The surface this binder covered, on a GPW/gp25 family protein from Moraxellaceae, was one face of a helix and the strand beside it. It offered hydrophobic side chains and exposed backbone, with charged residues around the edges.

Here is the target: MIGMSRTTGRSIDDATPYLLHIRQSIQDILTTLVGTRICRRNYGSIVPDLIDQPCNEATKVRLFSATATALIRFEPRVKISKIQIIKFEDVGIWELELVGTTTFNQRVINYVDRFELRAAA

And here is the starting design, a 71-residue minibinder: SSSEAEELEEDIEEIYRILKQLYQNYKEMAKNAKDPEEREEIEEEYQEAYADLMEMLLEKMAELAEEEEDD

The predicted pose of the binder on its target:
Amino acid sequence: MIGMSRTTGRSIDDATPYLLHIRQSIQDILTTLVGTRICRRNYGSIVPDLIDQPCNEATKVRLFSATATALIRFEPRVKISKIQIIKFEDVGIWELELVGTTTFNQRVINYVDRFELRAAA
Amino acid sequence: SSSEAEELEEDIEEIYRILKQLYQNYKEMAKNAKDPEEREEIEEEYQEAYADLMEMLLEKMAELAEEEEDD
């Protein structure tokens, strides 16, 4: 850790970089269509395909399952407790709320984040 | 091996929590369906989602059983 630090303990106990890395990982998993990585063909999810479909309740069920299975497989640092899918009509934007826990420096941290999923043009 | 078994147990518990949420979501969505065709679509998607999660659960349980056998 290099930077303007007044105390050495603060940089070690700061979970912000760890949590940002988790957010980036989840974003990548949810935006990478399975089968498109040359070296990791099972990586990703079917979420990109689902957000192109009509916004209805059946699609929400599939989106929930695709999100859960992908995150359990590819982001084990977060233990999921709740996935809530919020649809924005008239804009074609889906919002995902993810609730769970993660462990940083042997401390259990509550994890809550939201991800915007947007259909391609 | 003990650390691996603990992680598998956590994954199994996670999948159980997700299965519970899936069922609760399904009940609410099916209740709010506009017509029988939409309700049937929701039921079909629920069954597929359930099968996917159950397959993952069974894989984790099998892995845990192997770890416990070796230990």
């Amino acid at each position: 850790m290099i930077g303007m630090s007044r105390t050495t303990g603060r940089s070690i106990d700061d979970a912000t970089p760890y949590l940002l890395h988790i957010r980036q990982s989840i974003q990548d998993i949810l935006t990478t269509l399975v089968g498109t990585r040359i070296c990791r063909r099972n990586y990703g999810s079917i979420v990109p395909d689902l957000i192109d479909q009509p916004c209805n309740e059946a699609t929400k069920v599939r989106l929930f399952s695709a999100t859960a299975t992908a995150l359990i497989r590819f982001e084990p640092r977060v233990k999921i407790s709740k996935i809530q899918i919020i649809k924005f009509e008239d804009v074609g934007i889906w919002e995902l709320e993810l609730v769970g826990t993660t462990t940083f420096n042997q401390r259990v941290i509550n994890y809550v984040d939201r991800f915007e999923l947007r259909a391609a043009a | 091996s003990s650390s691996e078994a603990e992680e598998l147990e956590e994954d199994i518990e996670e999948i159980y929590r997700i299965l519970k949420q899936l069922y609760q979501n399904y009940k609410e969505m099916a209740k709010n369906a506009k017509d029988p065709e939409e309700r049937e679509e929701i039921e079909e998607e629920y069954q597929e989602a359930y099968a996917d999660l159950m397959e993952m659960l069974l894989e984790k349980m099998a892995e845990l059983a192997e770890e416990e056998e070796d230990d």

The binder's first helix lay along the target's strand, from K79 to I83, and across its F64. The second followed the target's helix from E57 to R73. Nothing was measured in a lab: every structure was computed, and so was every outcome. A script chose the mutations, each time altering the best design so far, which I'll call the parent. Mutated positions always belong to the binder.

We began with E to W at position 14, in the first helix. The glutamate lay against the target's I72, K79 and I80 and hydrogen-bonded to the I80 backbone. This design was predicted to bind more loosely than the parent. Tryptophan kept that bond and reached P76 and V78, while the binder's R17 lost its own bond to I80. The extra surface apparently could not replace an acid near K79.

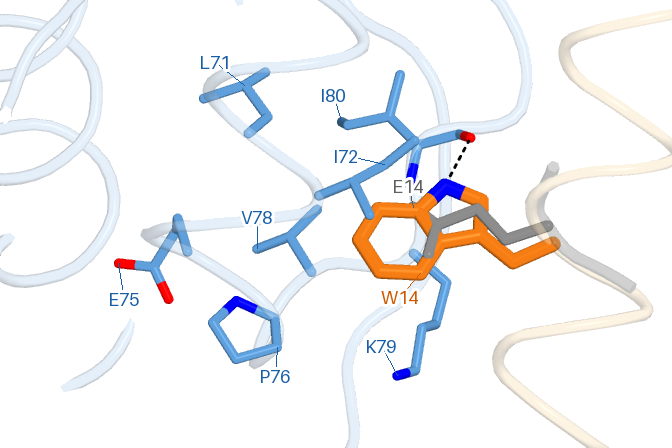
E to W at position 14 beside I72, P76, K79 and I80, with the old side chain gray, the new one orange and the target's residues blue. Only one of the repeated predictions is pictured each time, with dashes for its possible hydrogen bonds; the description keeps to bonds found in a majority of the models.

Next came E to D at position 14 with R to L at position 17, both residues that bonded to the target's I80 backbone. The computed effect on binding was strongly unfavorable. Aspartate touched only K79, leucine grazed S81, and both bonds disappeared. Aspartate may have been too short, though the pairing left the blame uncertain.

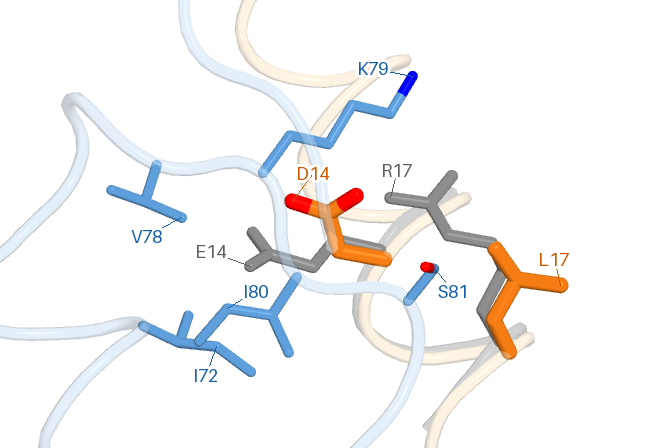
E to D at position 14 and R to L at position 17, near the target's K79, I80 and S81.

Another design combined E to D at position 10 with L to I at position 22. E10 had brushed the target's K79, and L22 rested against its F64. The prediction was a large decrease in binding. Aspartate made no lasting contact; isoleucine met F64 and S65, but the binder's I18 came away from F64. Branching close to the backbone may have disturbed this hydrophobic cluster, though neither mutation was tested alone.

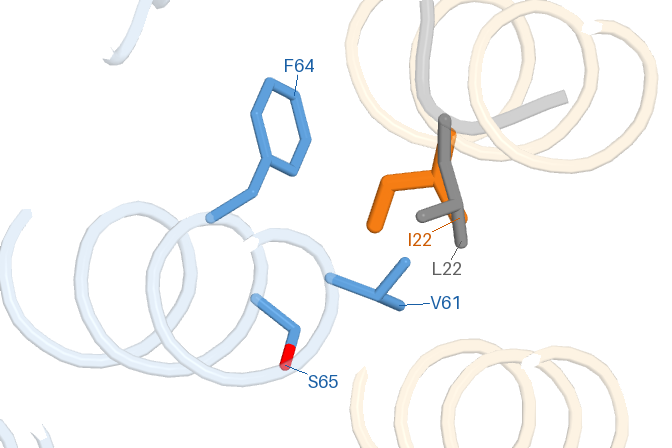
L to I at position 22, with the target's V61, F64 and S65.

Then we had E to R at position 14, replacing the acid beside the target's K79. Modelled recognition of the target was poorer than the parent's. Arginine still touched K79 and I80, but the backbone bond was gone, and the binder's R17 and I18 also let go of I80. Repulsion between arginine and lysine was a likely contributor.

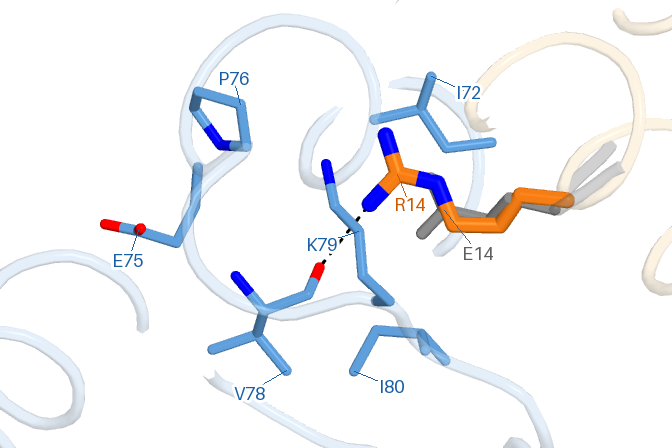
E to R at position 14, among the target's I72, K79 and I80.

In the second helix came A to K at position 49, where alanine lightly touched the target's V61 and S65. Predicted affinity went sharply down. The complex could not be modelled reliably, so there were no new contacts to interpret. Presumably a long, charged side chain had little room so close to the target's helix.

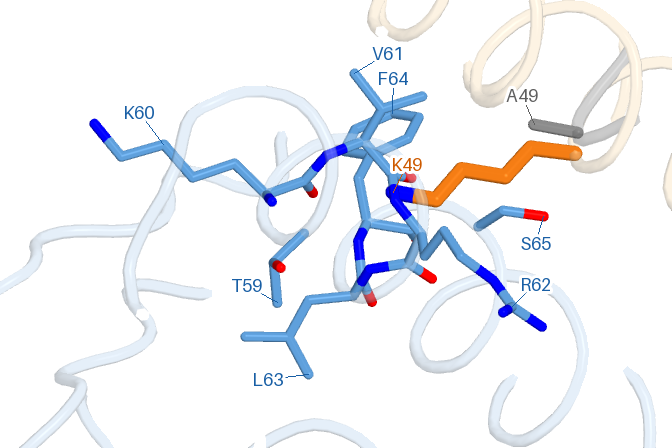
A to K at position 49, laid onto the earlier design's pose, with the target's V61, R62 and S65.

Back in the first helix was Q to Y at position 21. Glutamine contacted the target's F64, K82 and I83 and hydrogen-bonded to the I83 backbone. The variant was expected to hold the target less tightly. Tyrosine kept the same neighbors without the bond, and the binder's R17 and I18 lost hold of I80. The amide seemed to suit the strand's exposed backbone better than a ring.

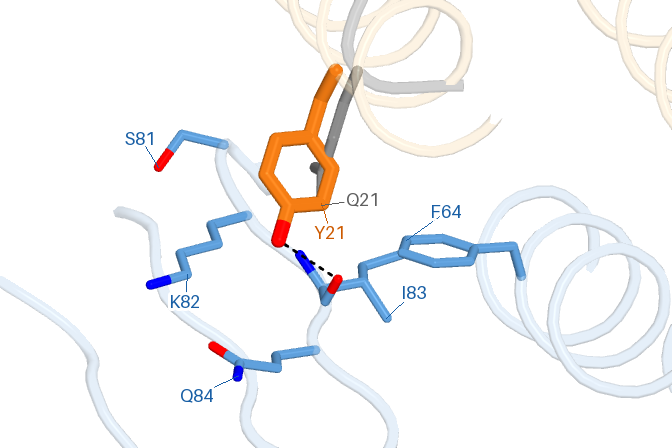
Q to Y at position 21, facing the target's F64, K82 and I83.

With E to S at position 41, the script changed a second-helix residue that only skimmed the target's A58. The predicted effect was essentially nil. Serine skimmed A58 too, suggesting that little depended on this side chain, and the parent stayed.

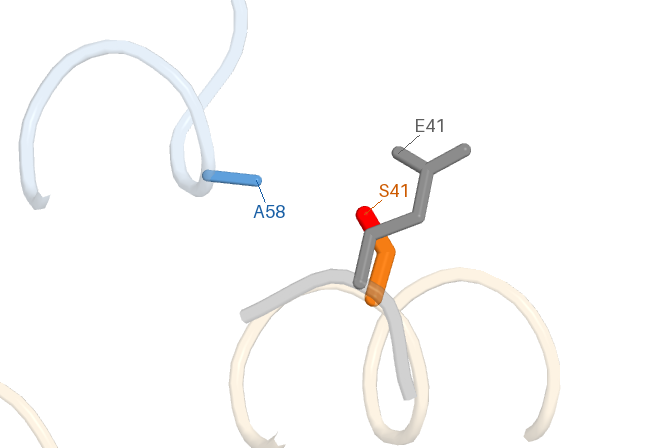
E to S at position 41, next to the target's A58.

Next was N to L at position 25, a first-helix asparagine in faint contact with the target's F64. The calculation indicated an increase in binding. Leucine settled against V61 and F64, probably a better match for that greasy patch than a polar amide. Elsewhere, the binder's Q21 gained a bond to the S81 backbone, and its N32 and E38 engaged E57. This design became the parent.

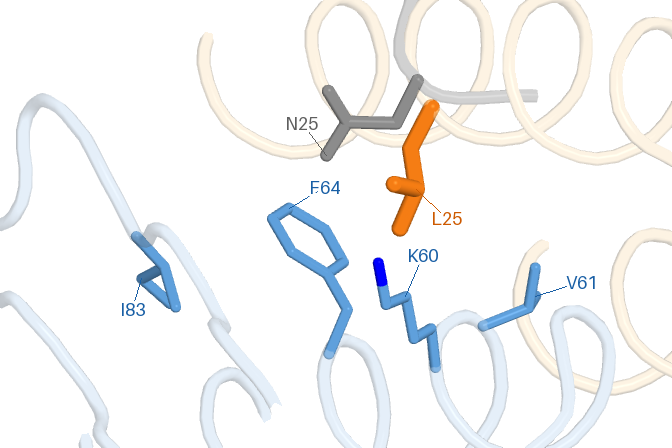
N to L at position 25, with the target's K60, V61 and F64.

On that background came D to W at position 11 and N to H at position 32. D11 formed a salt bridge with the target's K79, and N32 leaned on E57. Recognition was computed to be weaker than in the parent. Tryptophan only brushed I72, P76 and K79, and histidine found no stable partner. Either loss could have been responsible.

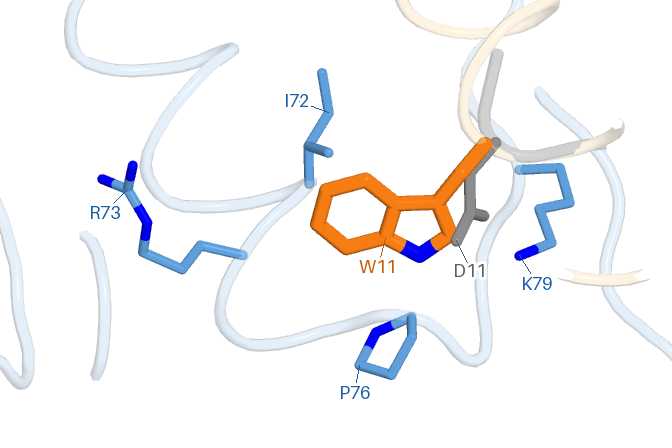
D to W at position 11, near the target's I72, P76 and K79.

Then came L to Y at position 25 with L to P at position 53. The first leucine covered the target's V61 and F64; the other, in the second helix, met T69. Expected affinity fell steeply. Tyrosine kept F64 and bonded to the I85 backbone but left V61, while proline only grazed S65 and T69. The binder's N32 and E38 also released E57. Proline tends to break helices, making it a suspect, but tyrosine may have shared the blame.

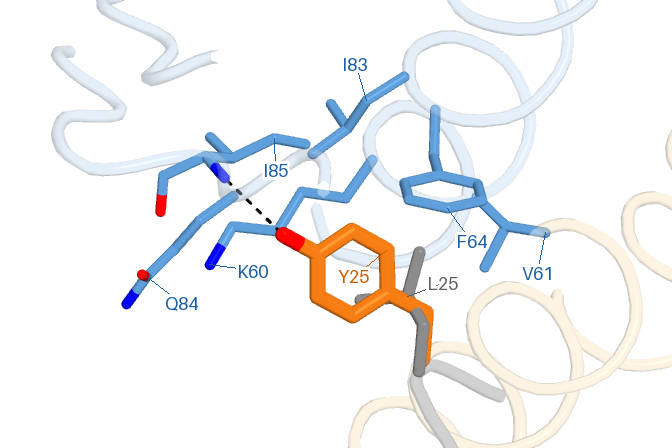
L to Y at position 25, with the target's V61, F64 and I85.

We returned to the strand with R to H at position 17, where arginine bonded to the target's I80 backbone. This design was predicted to bind about as tightly as the parent. Histidine had no persistent contact, so that bond looked dispensable, and its loss probably did not explain the earlier setbacks. The parent kept its arginine.

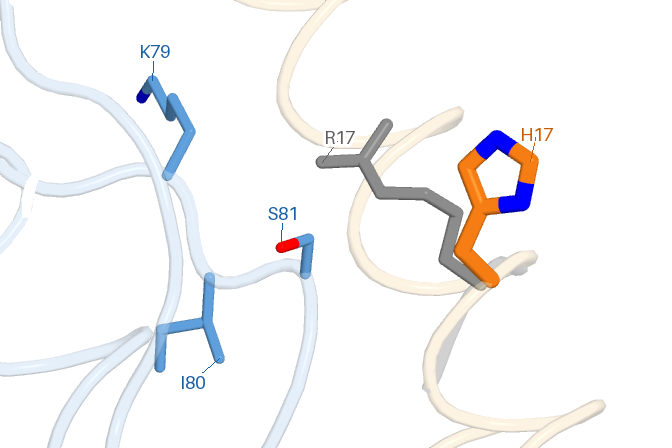
R to H at position 17, opposite the target's K79, I80 and S81.

A to L at position 49 replaced an alanine that now just reached the target's S65. The modelled effect on binding was unfavorable. Leucine contacted V61, R62 and S65, but the binder's N32 and E38 lost E57, and its I42 lost A58. As with lysine, size seemed the problem: a larger side chain may have levered the binder away from that end of the target's helix.

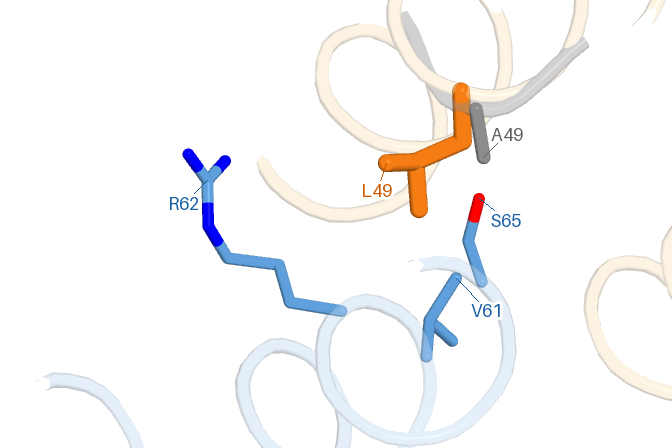
A to L at position 49, against the target's V61, R62 and S65.

Next we saw L to Y at position 22, the leucine resting on the target's F64. Binding was predicted to decrease. Tyrosine touched V61, F64 and S65 and bonded to the V61 backbone, yet the binder's E45 lost contact with V61. Taken with the isoleucine design, this suggested that the spot suited leucine's particular shape.

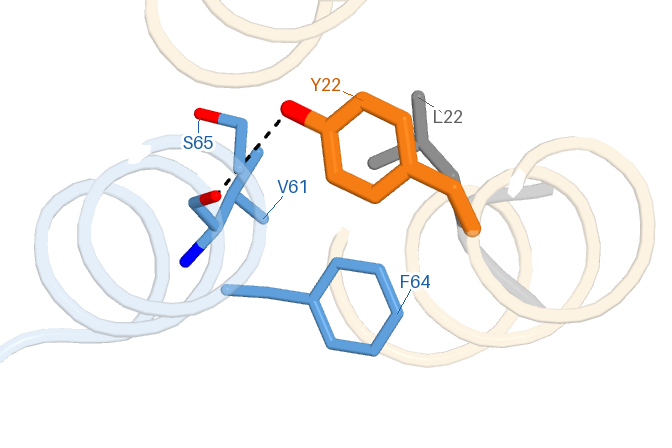
L to Y at position 22, alongside the target's V61, F64 and S65.

R to I at position 17 again replaced the arginine bonded to the target's I80. Computed recognition roughly equalled the parent's. Isoleucine lay against S81 instead, further evidence that this position was tolerant. The mutation was not kept.

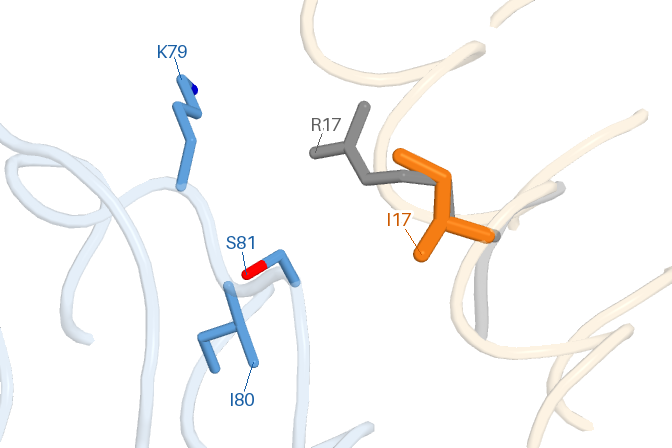
R to I at position 17, by the target's I80 and S81.

Then came I to V at position 42, in the second helix, where isoleucine met the target's E57 and A58. Predicted affinity went up. Valine kept both contacts, and the binder's E38 and E41 reached N56, the latter with a hydrogen bond, although E38 also came near the like-charged E57. The smaller side chain may have let the helix sit closer. This became the parent.

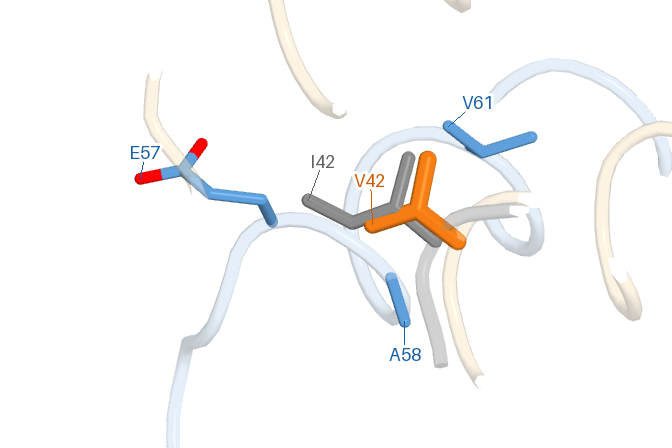
I to V at position 42, with the target's E57, A58 and V61.

The following design paired E to A at position 10 with D to G at position 35. E10 grazed the target's K79, while D35, in the loop, had no regular partner. It was expected to bind much like the parent. Alanine still grazed K79 and glycine stayed clear, so both positions appeared peripheral. Neither mutation was carried forward.

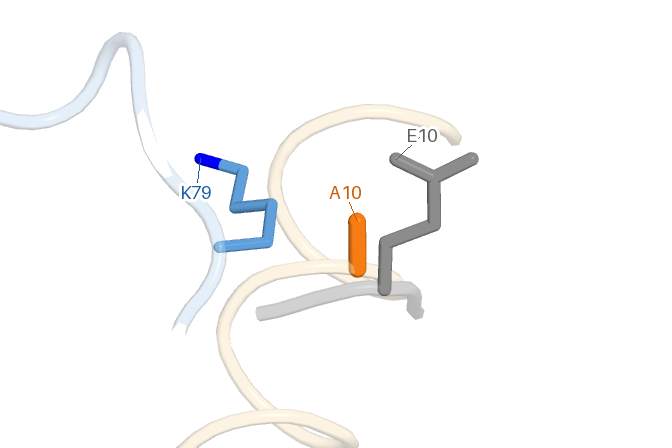
E to A at position 10, near the target's K79.

E to A at position 69 altered a residue near the binder's C-terminus, away from the target. The computed effect was negligible. Alanine made no contact either, and although the binder's R17 slipped off S81, that seemed not to matter. The parent stood.

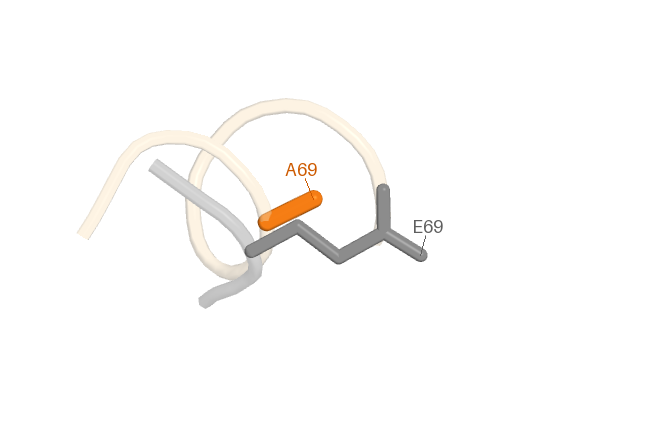
E to A at position 69, with no target residue close enough to draw.

Next came M to S at position 29 with A to G at position 49. Methionine, in the first helix, spanned the target's E57, K60 and V61; alanine just touched S65. The prediction was an increase in binding. Serine hydrogen-bonded to E57, and glycine lightly met R62 and S65. The binder's L25 reached K60, its D52 formed a salt bridge with R62, and its E38 no longer crowded the charge of E57. Smaller residues perhaps allowed a closer fit, but neither could be credited alone. Both entered the parent.

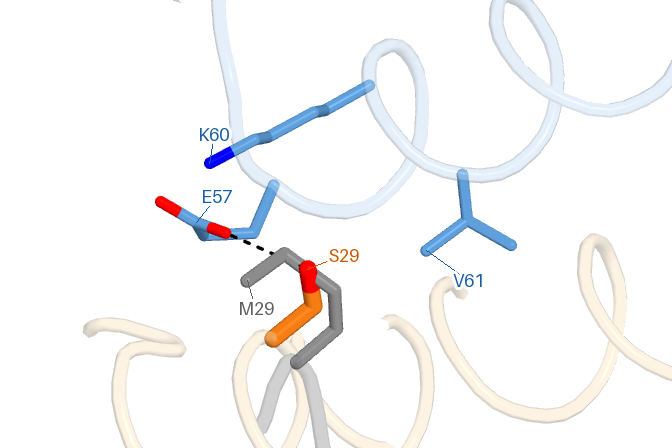
M to S at position 29, with the target's E57, K60 and V61.

D to E at position 52 lengthened the acid that now paired with the target's R62. Predicted recognition was about level with the parent's. Glutamate only brushed R62 and T69, but the binder's E48 took up a salt bridge with R62, which may have compensated. The aspartate stayed.

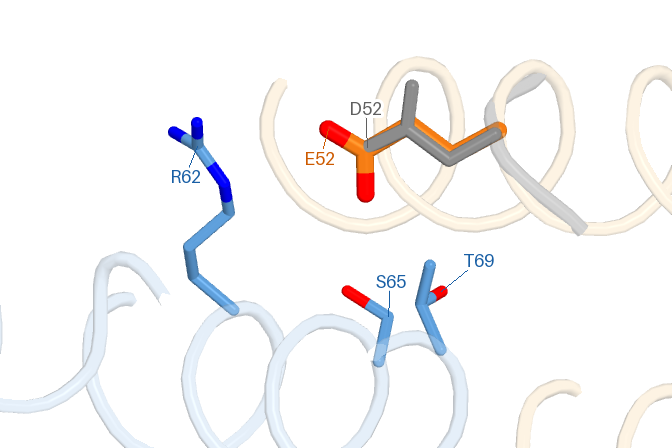
D to E at position 52, near the target's R62, S65 and T69.

The best design overall therefore carried N to L at position 25, M to S at position 29, I to V at position 42 and A to G at position 49. It was predicted to bind far better than the start, with a confidently modelled interface.

Here is its sequence: SSSEAEELEEDIEEIYRILKQLYQLYKESAKNAKDPEEREEVEEEYQEGYADLMEMLLEKMAELAEEEEDD

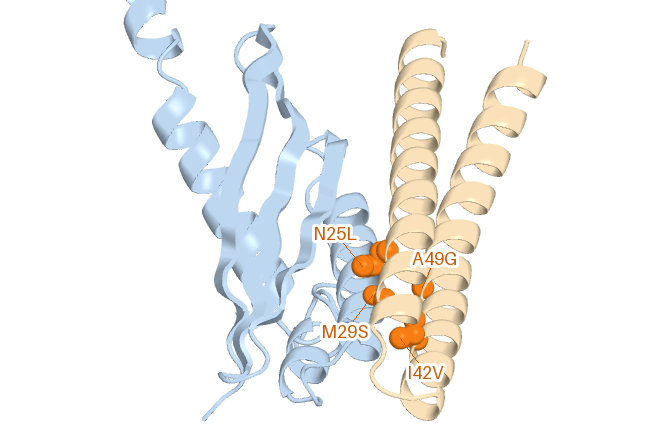
The final complex, with the target pale blue, the binder pale orange and the side chains that differ from the start as orange spheres.

So what did this target want? The predictions favored hydrophobic side chains around its V61 and F64: leucines at binder positions 22 and 25, alongside the untested I18. Along the strand they favored glutamate at 14 and glutamine at 21, both able to bond to exposed backbone. Acids faced the basic residues, with the binder's D11 at K79 and its E45 and D52 at R62, though none of these bridges was shown to be essential.

Against the target's helix, the predictions favored small residues: valine at 42 and, as a pair, serine at 29 and glycine at 49. Positions 17, 41 and 69 looked tolerant. The things to avoid were bulk at 49, positive charge at 14, large aromatics at 14, 21 or 22, and probably proline within the second helix. Touching more of the target was often not enough, because in these models a larger side chain tended to cost contacts elsewhere.